The starting design is a 78-residue minibinder, two helices joined by a loop, for which the modelling finds no reliable placement on the target, a nuclear transport factor 2 domain-containing protein from flowering plants (Mesangiospermae). All structures and binding outcomes described here are computed rather than measured.

Target sequence: MRRVSGSVTVVNTDNDDDGGGDNLIEPGSEVVRNFYARINVHDVDSVQDLISDNCVYEDLVFPRPFVGRQEILEFFKKFTNATSIDLQFVIDDLSTQDSSSVGVIWHLEWKGKPFPFSKGCSFYRLEVINGKRQIVYARDSVEPAIKPGDAALRRIHKIAKMNTNVVSACVDCICTWIEFDPPINVQAAIRSVTWLLQQFPQLADRL

Starting binder sequence: SDDEIEELEEQMDYLKKQLKKSAKKAKKIKKRVLKNEDGFVTPEQQEELLDILTDVAKDQLKYYEVGSMYYFLKAQNN

Structure prediction before any mutation:
Amino acid sequence: MRRVSGSVTVVNTDNDDDGGGDNLIEPGSEVVRNFYARINVHDVDSVQDLISDNCVYEDLVFPRPFVGRQEILEFFKKFTNATSIDLQFVIDDLSTQDSSSVGVIWHLEWKGKPFPFSKGCSFYRLEVINGKRQIVYARDSVEPAIKPGDAALRRIHKIAKMNTNVVSACVDCICTWIEFDPPINVQAAIRSVTWLLQQFPQLADRL
Amino acid sequence: SDDEIEELEEQMDYLKKQLKKSAKKAKKIKKRVLKNEDGFVTPEQQEELLDILTDVAKDQLKYYEVGSMYYFLKAQNN
Repeated sequence: MRRVSGSVTVVNTDNDDDGGGDNLIEPGSEVVRNFYARINVHDVDSVQDLISDNCVYEDLVFPRPFVGRQEILEFFKKFTNATSIDLQFVIDDLSTQDSSSVGVIWHLEWKGKPFPFSKGCSFYRLEVINGKRQIVYARDSVEPAIKPGDAALRRIHKIAKMNTNVVSACVDCICTWIEFDPPINVQAAIRSVTWLLQQFPQLADRL
Repeated sequence: SDDEIEELEEQMDYLKKQLKKSAKKAKKIKKRVLKNEDGFVTPEQQEELLDILTDVAKDQLKYYEVGSMYYFLKAQNN
């Protein structure tokens, strides 16, 4: 907040993000859009120009961050090699007012259909390095599979009086998921646990 | 390393076996609850069902965690 009658000392920490006067350097939002576009077409090598040499990438499903451009690119090469081109990041919203800090709301789609429990929120910090705006820090946060909230309270009564036909249908679904594809199918794993919590909110206390 | 990959494979095999075991327990309780004359699950059956489903949820999440690491390391070595 800036008061007209009052003078506020503004500390100028850098010139590269001030006043939008950088005609030759891509806005932070465009760097981030390009990042997702390159990953979506599995052109991981082209991503190297978008991330800094010392970038730290924090994907919270892993116990440690990826540190440095080389390690980050190797991770994305393995990710794109492990997934079909049919899996796509879709940007739902992206901040545009600050080129040094970009927030993204996204989800995944499989062959154009929403991938369940794949909503994500990411934060990117960017700096201008050698005349290019590059990502220097990223943090990915993905929708948790376990959501006990109001669903837990609403389900307590239903579990106590659950109809045996509902239990039968639930068991059939679970057994189908286990027998058909228990391996690394992210969709199946996330969907099965989240579905269980919706049907049996009391599981949240036991997990 | 090859030792890490082998250990992850062993964990995946164990978890797959545990999941199949839980599926058998779930099928057995399904048959029992369908015999209830009033059409409702008893408190004892509900507790047994919740125990089974807890095991399924934990094992499925662990299987995903271990499998993601295994696949990542396998692609790194190949």

Introduced into the starting design in trial 1, K16E, E47D, L53M and T54I produce a predicted loss in binding. They reverse a charge on helix 1 and, on helix 2, shorten an acid, make a hydrophobic side chain more flexible and remove a hydroxyl. Neither design docks reliably, so contacts cannot explain the loss. The starting design remains the incumbent, the best so far and the basis for the next trial.

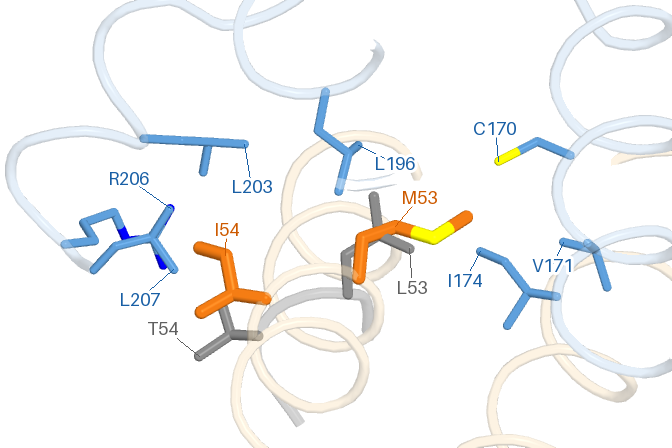
L53M and T54I near target Cys170, Val171, Ile174, Leu196, Leu203, Arg206 and Leu207, with old side chains gray, new ones orange and target residues blue. These views use one predicted model apiece and draw its polar contacts as dashes; the text goes by what most predictions agree on, which may be fewer bonds.

In trial 2, the combination of K27L, L53A, L61H and Y71L hinders predicted binding. Two leucines on helix 2 give way to smaller or more polar residues, while new leucines replace a lysine and a tyrosine. The placement stays uncertain, leaving the cause open, and the mutations are dropped.

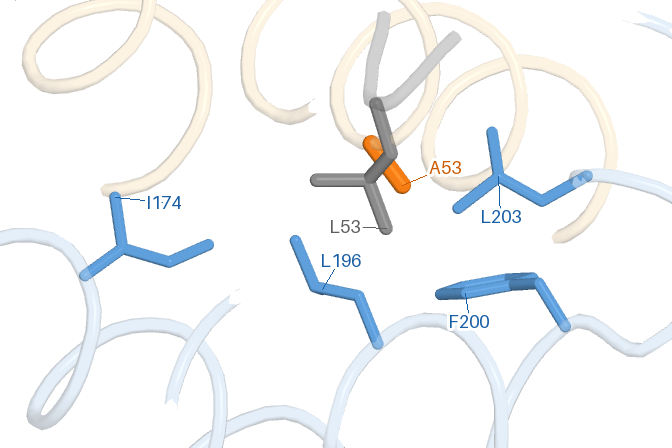
L53A with target Ile174, Leu196, Phe200 and Leu203.

In trial 3, A23T and V56E render the binder less potent in the prediction. Both put polar groups where nonpolar ones stood, one on each helix, but there is no dependable interface against which to interpret them. The incumbent stands.

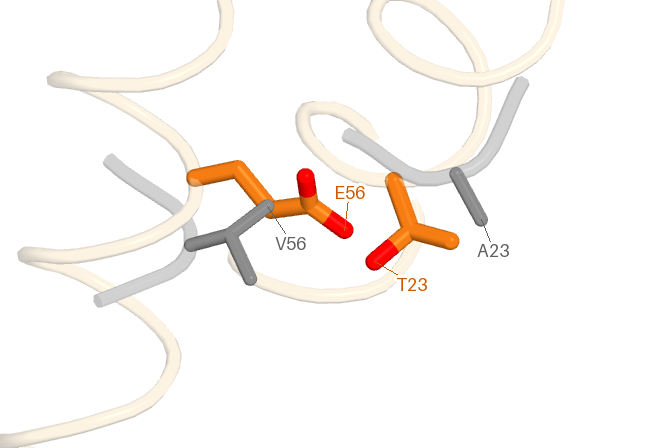
V56E and A23T, with the old binder laid onto the new pose and no target residue close enough to draw.

In the Q46W, E47Q variant of trial 4, the modelled interaction is roughly unchanged. Adding a large aromatic ring and removing a negative charge early in helix 2 leaves the binding mode unresolved, and neither mutation is kept.

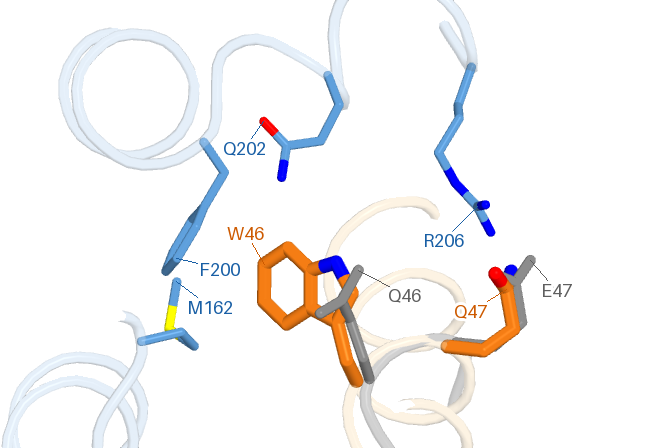
Q46W and E47Q with target Met162, Phe200, Gln202 and Arg206, the old binder overlaid on the new pose.

In trial 5, the binder carrying D51E and A75S about matches the incumbent in predicted binding. These mild helix 2 changes lengthen an acid and add a hydroxyl without settling the binder on the target. Neither is carried forward.

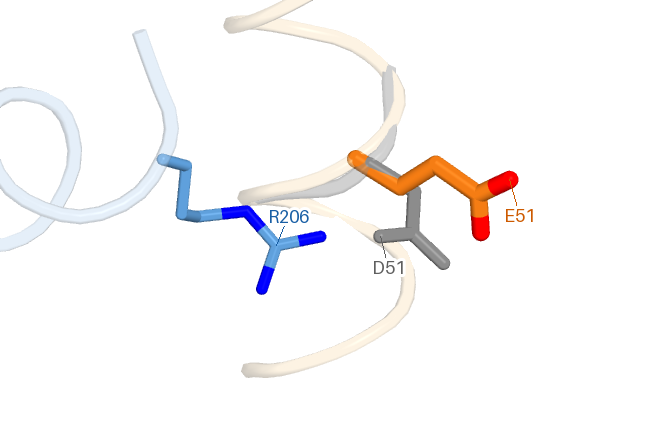
D51E with target Arg206, the old binder overlaid on the new pose.

Introduced into the incumbent in trial 6, L49F, L50F, A57I and Q76S produce a large predicted gain in binding. The binder now takes up a well-defined position. Its Phe49 packs against target Met162, Val167, Cys170 and Phe200, and its Phe50 against target Met162, Phe200, Gln202, Leu203 and Arg206. Further along helix 2, Ile57 meets target Val193, Leu196, Leu197, Leu203 and Leu207, while binder Ser76 makes no persistent contact. The larger nonpolar side chains probably fill out this mostly hydrophobic surface, although the trial isolates none of them. The variant, with all four mutations, becomes the incumbent.

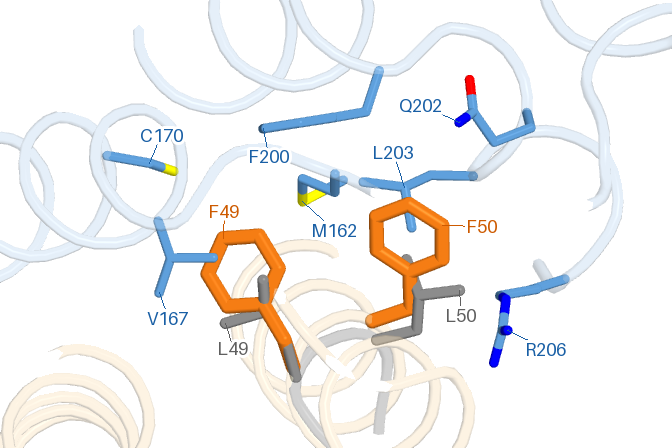
L50F and L49F with target Met162, Val167, Cys170, Phe200, Gln202, Leu203 and Arg206.

In trial 7, the pair S22L and Y63F helps predicted binding. Binder Tyr63 touches target Asn185, whereas Phe63 also reaches target Val186, perhaps because a ring without a hydroxyl better suits that nonpolar neighbor. Binder position 22 has no lasting target contact in either form, but leucine could stabilize helix 1, so the credit cannot be assigned. Both mutations enter the incumbent.

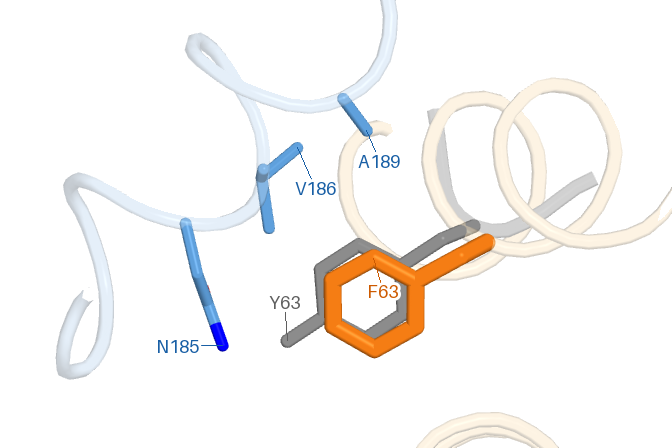
Y63F with target Asn185, Val186 and Ala189, the old binder overlaid on the new pose.

In trial 8, F40E and Q60L are predicted to render the binder less potent. In the binder's loop, Phe40 rests against target Lys161, which Glu40 only grazes. Binder Leu60 retains target Ala189 and adds Val193, but cannot form the glutamine's hydrogen bond to target Ser192. Either loss may outweigh the new contacts, which include a salt bridge from binder Lys27 to target Glu179. The incumbent is retained.

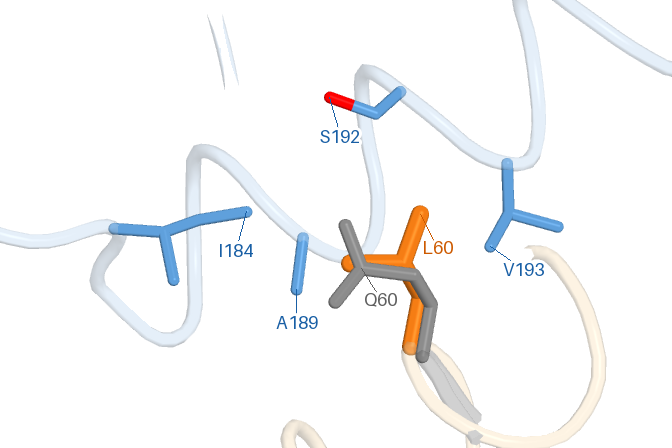
Q60L with target Ile184, Ala189, Ser192 and Val193, the old binder overlaid on the new pose.

In the K30M, V33L, L61W, S68L variant of trial 9, the computed interaction is greatly weakened. Binder Met30 still lies against target Ser168 and Val171 but lacks the lysine's salt bridge to target Asp172. Binder Leu33 loses target Thr164, the tryptophan at 61 trades target Val193 for Ile190, and the leucine at 68 firms up a marginal contact with target Val186. The missing charge and the added bulk are both plausible causes, and the set is discarded.

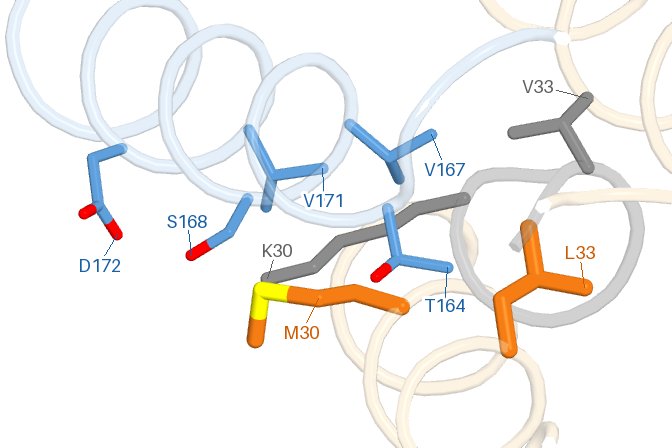
K30M and V33L with target Thr164, Val167, Ser168, Val171 and Asp172.

In trial 10, the binder carrying L19I and A26L underperforms the incumbent in predicted binding. Binder position 19 touches target Ile178 either way, while Leu26 extends the alanine's contact with target Val171 to Ile174 and Cys175. On helix 2, however, Phe63 loses target Val186 and Tyr71 loses target Pro183, suggesting that extra bulk on helix 1 shifts the binder. Neither mutation is kept.

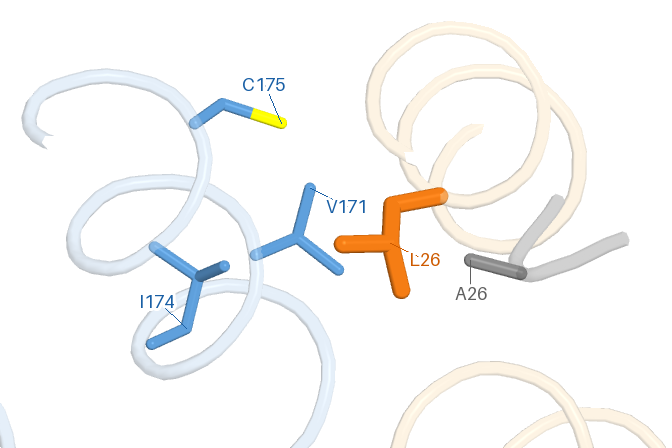
A26L with target Val171, Ile174 and Cys175.

Introduced into the incumbent in trial 11, K30A, Q60S, F63V and Y64L produce a large loss in expected binding. Every mutated side chain shrinks. Binder Ala30 gives up the salt bridge to target Asp172, and binder Ser60 the hydrogen bond to target Ser192. The valine at 63 meets target Ala189 instead of Asn185 and Val186, while the leucine at 64 preserves the tyrosine's contacts with target Val186 and Ile190. Several losses probably add up, and the incumbent stands.

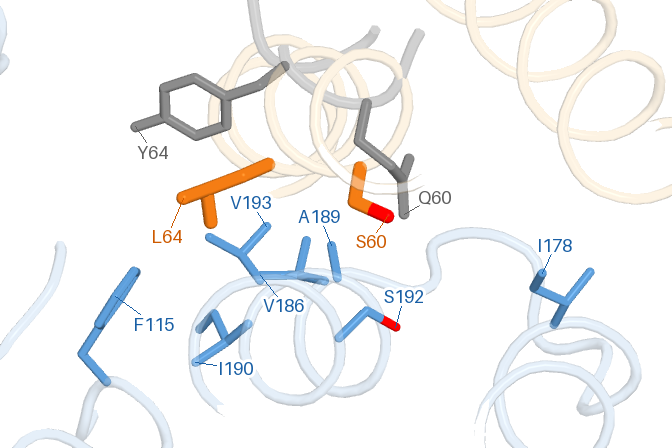
Y64L and Q60S with target Phe115, Ile178, Val186, Ala189, Ile190, Ser192 and Val193.

In trial 12, the pair F50L and Y71I hinders modelled binding. Returning binder position 50 to leucine keeps target Leu203 and Arg206 but forfeits Met162, Phe200 and Gln202. Binder Ile71 retains target Val186 and exchanges Pro183 for target Ala82. The aromatic rings appear to span surface that smaller aliphatic side chains cannot, though their separate contributions are unknown. Both rings stay in the incumbent.

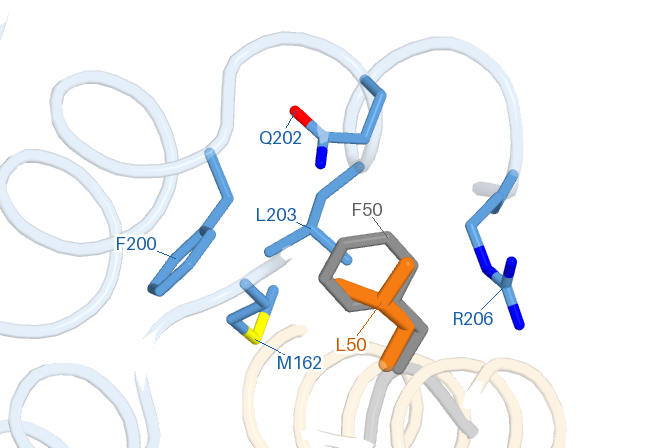
F50L with target Met162, Phe200, Gln202, Leu203 and Arg206, the old binder overlaid on the new pose.

In trial 13, K30N, F63L, G67V and Y71L render the binder far less potent by prediction. Binder Asn30 hydrogen-bonds to target Ser168, but the salt bridge to Asp172 is gone. Binder Val67 packs against target Pro182, Pro183 and Val186, where glycine made almost no contact. Meanwhile, binder Leu63 leaves target Asn185 and Val186 for Pro182, and binder Leu71 only brushes Val186. The new contacts apparently do not compensate for the old, and the variant is set aside.

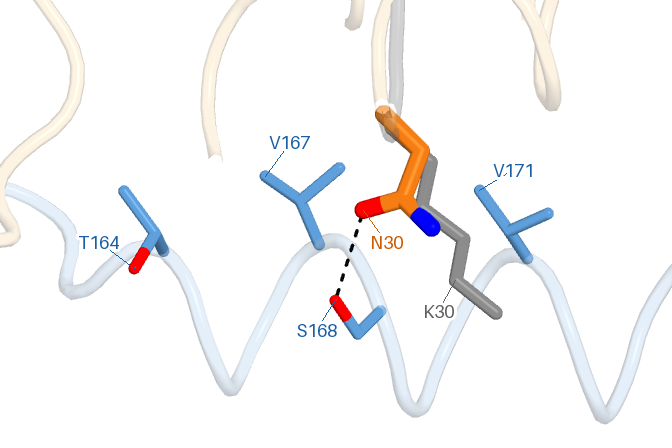
K30N with target Thr164, Val167, Ser168 and Val171, the old binder overlaid on the new pose.

In the K30R, I57F variant of trial 14, the predicted interaction is sharply weakened. Binder Arg30 reproduces the lysine's contacts, including the salt bridge. Binder Phe57 loses target Leu197 and Leu203, and nearby binder Gln60 moves from target Ala189 and Ser192 to Trp177. This suggests that the ring fits poorly where isoleucine sits, although a cost from arginine cannot be excluded. The incumbent is unchanged.

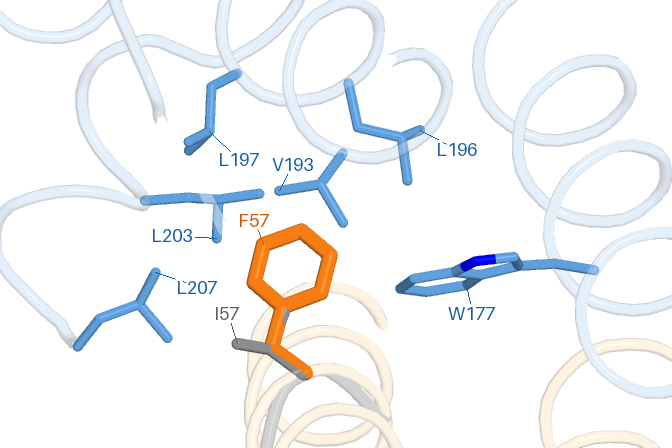
I57F with target Trp177, Val193, Leu196, Leu197, Leu203 and Leu207, the old binder overlaid on the new pose.

In trial 15, the binder carrying K27F, D51S, T54K and F63N falls short of the incumbent in computed binding. Binder Ser51 loses the aspartate's salt bridge to target Arg206, and binder Lys54 keeps the threonine's contact with that arginine while adding a potentially repulsive charge. The phenylalanine at 27 loses target Cys175, and the asparagine at 63 loses target Asn185 and Val186, leaving each with only a glancing contact. None of the mutations is kept.

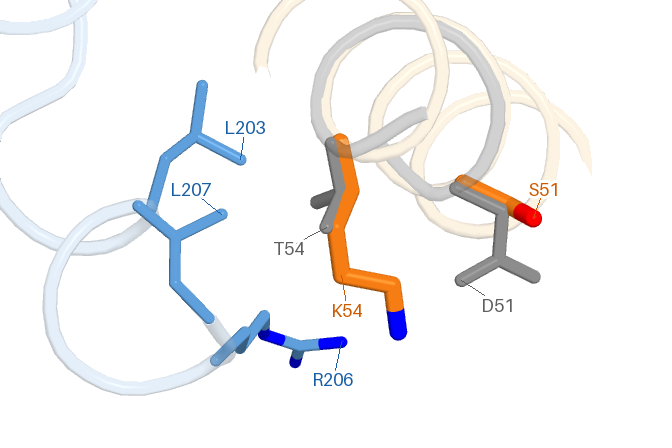
T54K and D51S with target Leu203, Arg206 and Leu207.

Introduced into the incumbent in trial 16, V33R and E47Y produce a large predicted loss in binding. In the incumbent, Val33 sits against target Thr164 and Val167, and Glu47 forms a salt bridge with target Arg206. The variant can no longer be placed reliably, so its contacts are unknown. A long, charged residue in the valine's site could be responsible, as could removal of the acid. The incumbent stands.

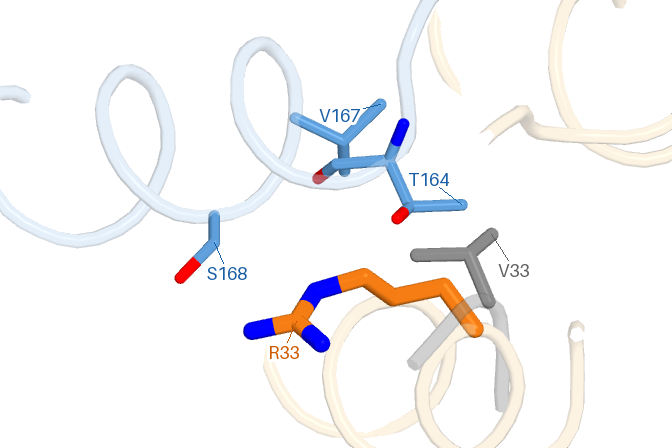
V33R with target Thr164, Val167 and Ser168, the variant overlaid on the earlier design's pose.

In trial 17, the combination of K16L, D51S, Q60I and Y71F strongly hinders predicted binding. Binder position 16 is peripheral before and after. Binder Ser51 again lacks the salt bridge to target Arg206, and binder Ile60 gains target Trp177 and Val193 but loses the hydrogen bond to Ser192. Binder Phe71 has no stable target contact, and binder Phe63 parts from target Asn185 and Val186. The added nonpolar packing seems not to offset these losses, and the variant is dropped.

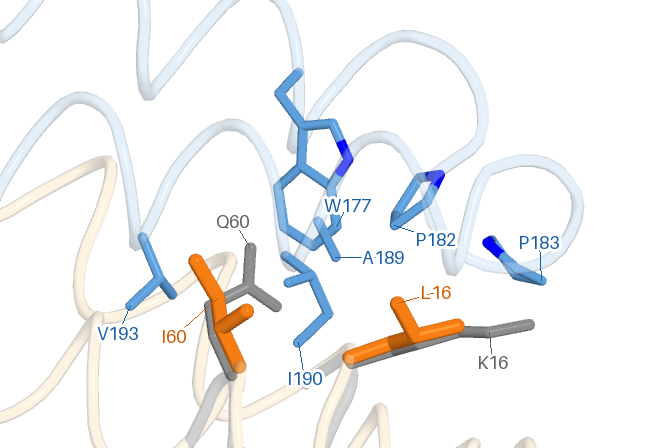
Q60I and K16L with target Trp177, Pro182, Pro183, Ala189, Ile190 and Val193, the old binder overlaid on the new pose.

The best design overall is the trial 7 variant, which carries S22L, L49F, L50F, A57I, Y63F and Q76S. It has a confidently modelled interface and is predicted to bind far better than the starting design.

Final binder sequence: SDDEIEELEEQMDYLKKQLKKLAKKAKKIKKRVLKNEDGFVTPEQQEEFFDILTDVIKDQLKFYEVGSMYYFLKASNN

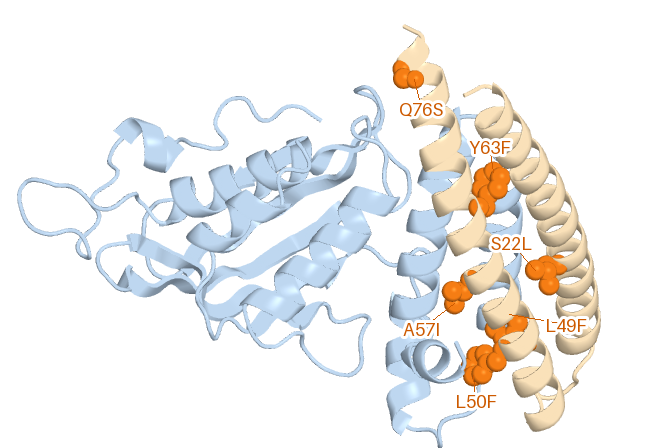
The whole final complex, with the target pale blue, the binder pale orange and the side chains that differ from the start as orange spheres.

Against this target, the predictions favor a hydrophobic face on binder helix 2, with phenylalanines at 49 and 50, leucine at 53 and isoleucine at 57, covering the target surface around Met162, Cys170, Leu196, Phe200 and Leu203. Further along, they favor aromatic binder residues, Phe63, Tyr64 and Tyr71, around target Val186. Polar contacts border this packing: binder Lys30 pairs with target Asp172, binder Glu47 and Asp51 with target Arg206, and binder Gln60 with target Ser192. Helix 1 also presents the compact Ala26 and Val33, while the binder's loop makes backbone hydrogen bonds from Gly39 and Val41 to target Thr164 and Met162, respectively.

Because every trial combines mutations, each positional preference is an inference. With that limit, the predictions argue against trading the salt bridges or the Gln60 hydrogen bond for nonpolar contact, enlarging binder positions 26, 33 or 57 beyond their final residues, shrinking the side chains at 50, 63 or 71, and placing positive charge beside target Arg206. They favor side chains sized to their sites, since new contacts in one place often come with losses elsewhere.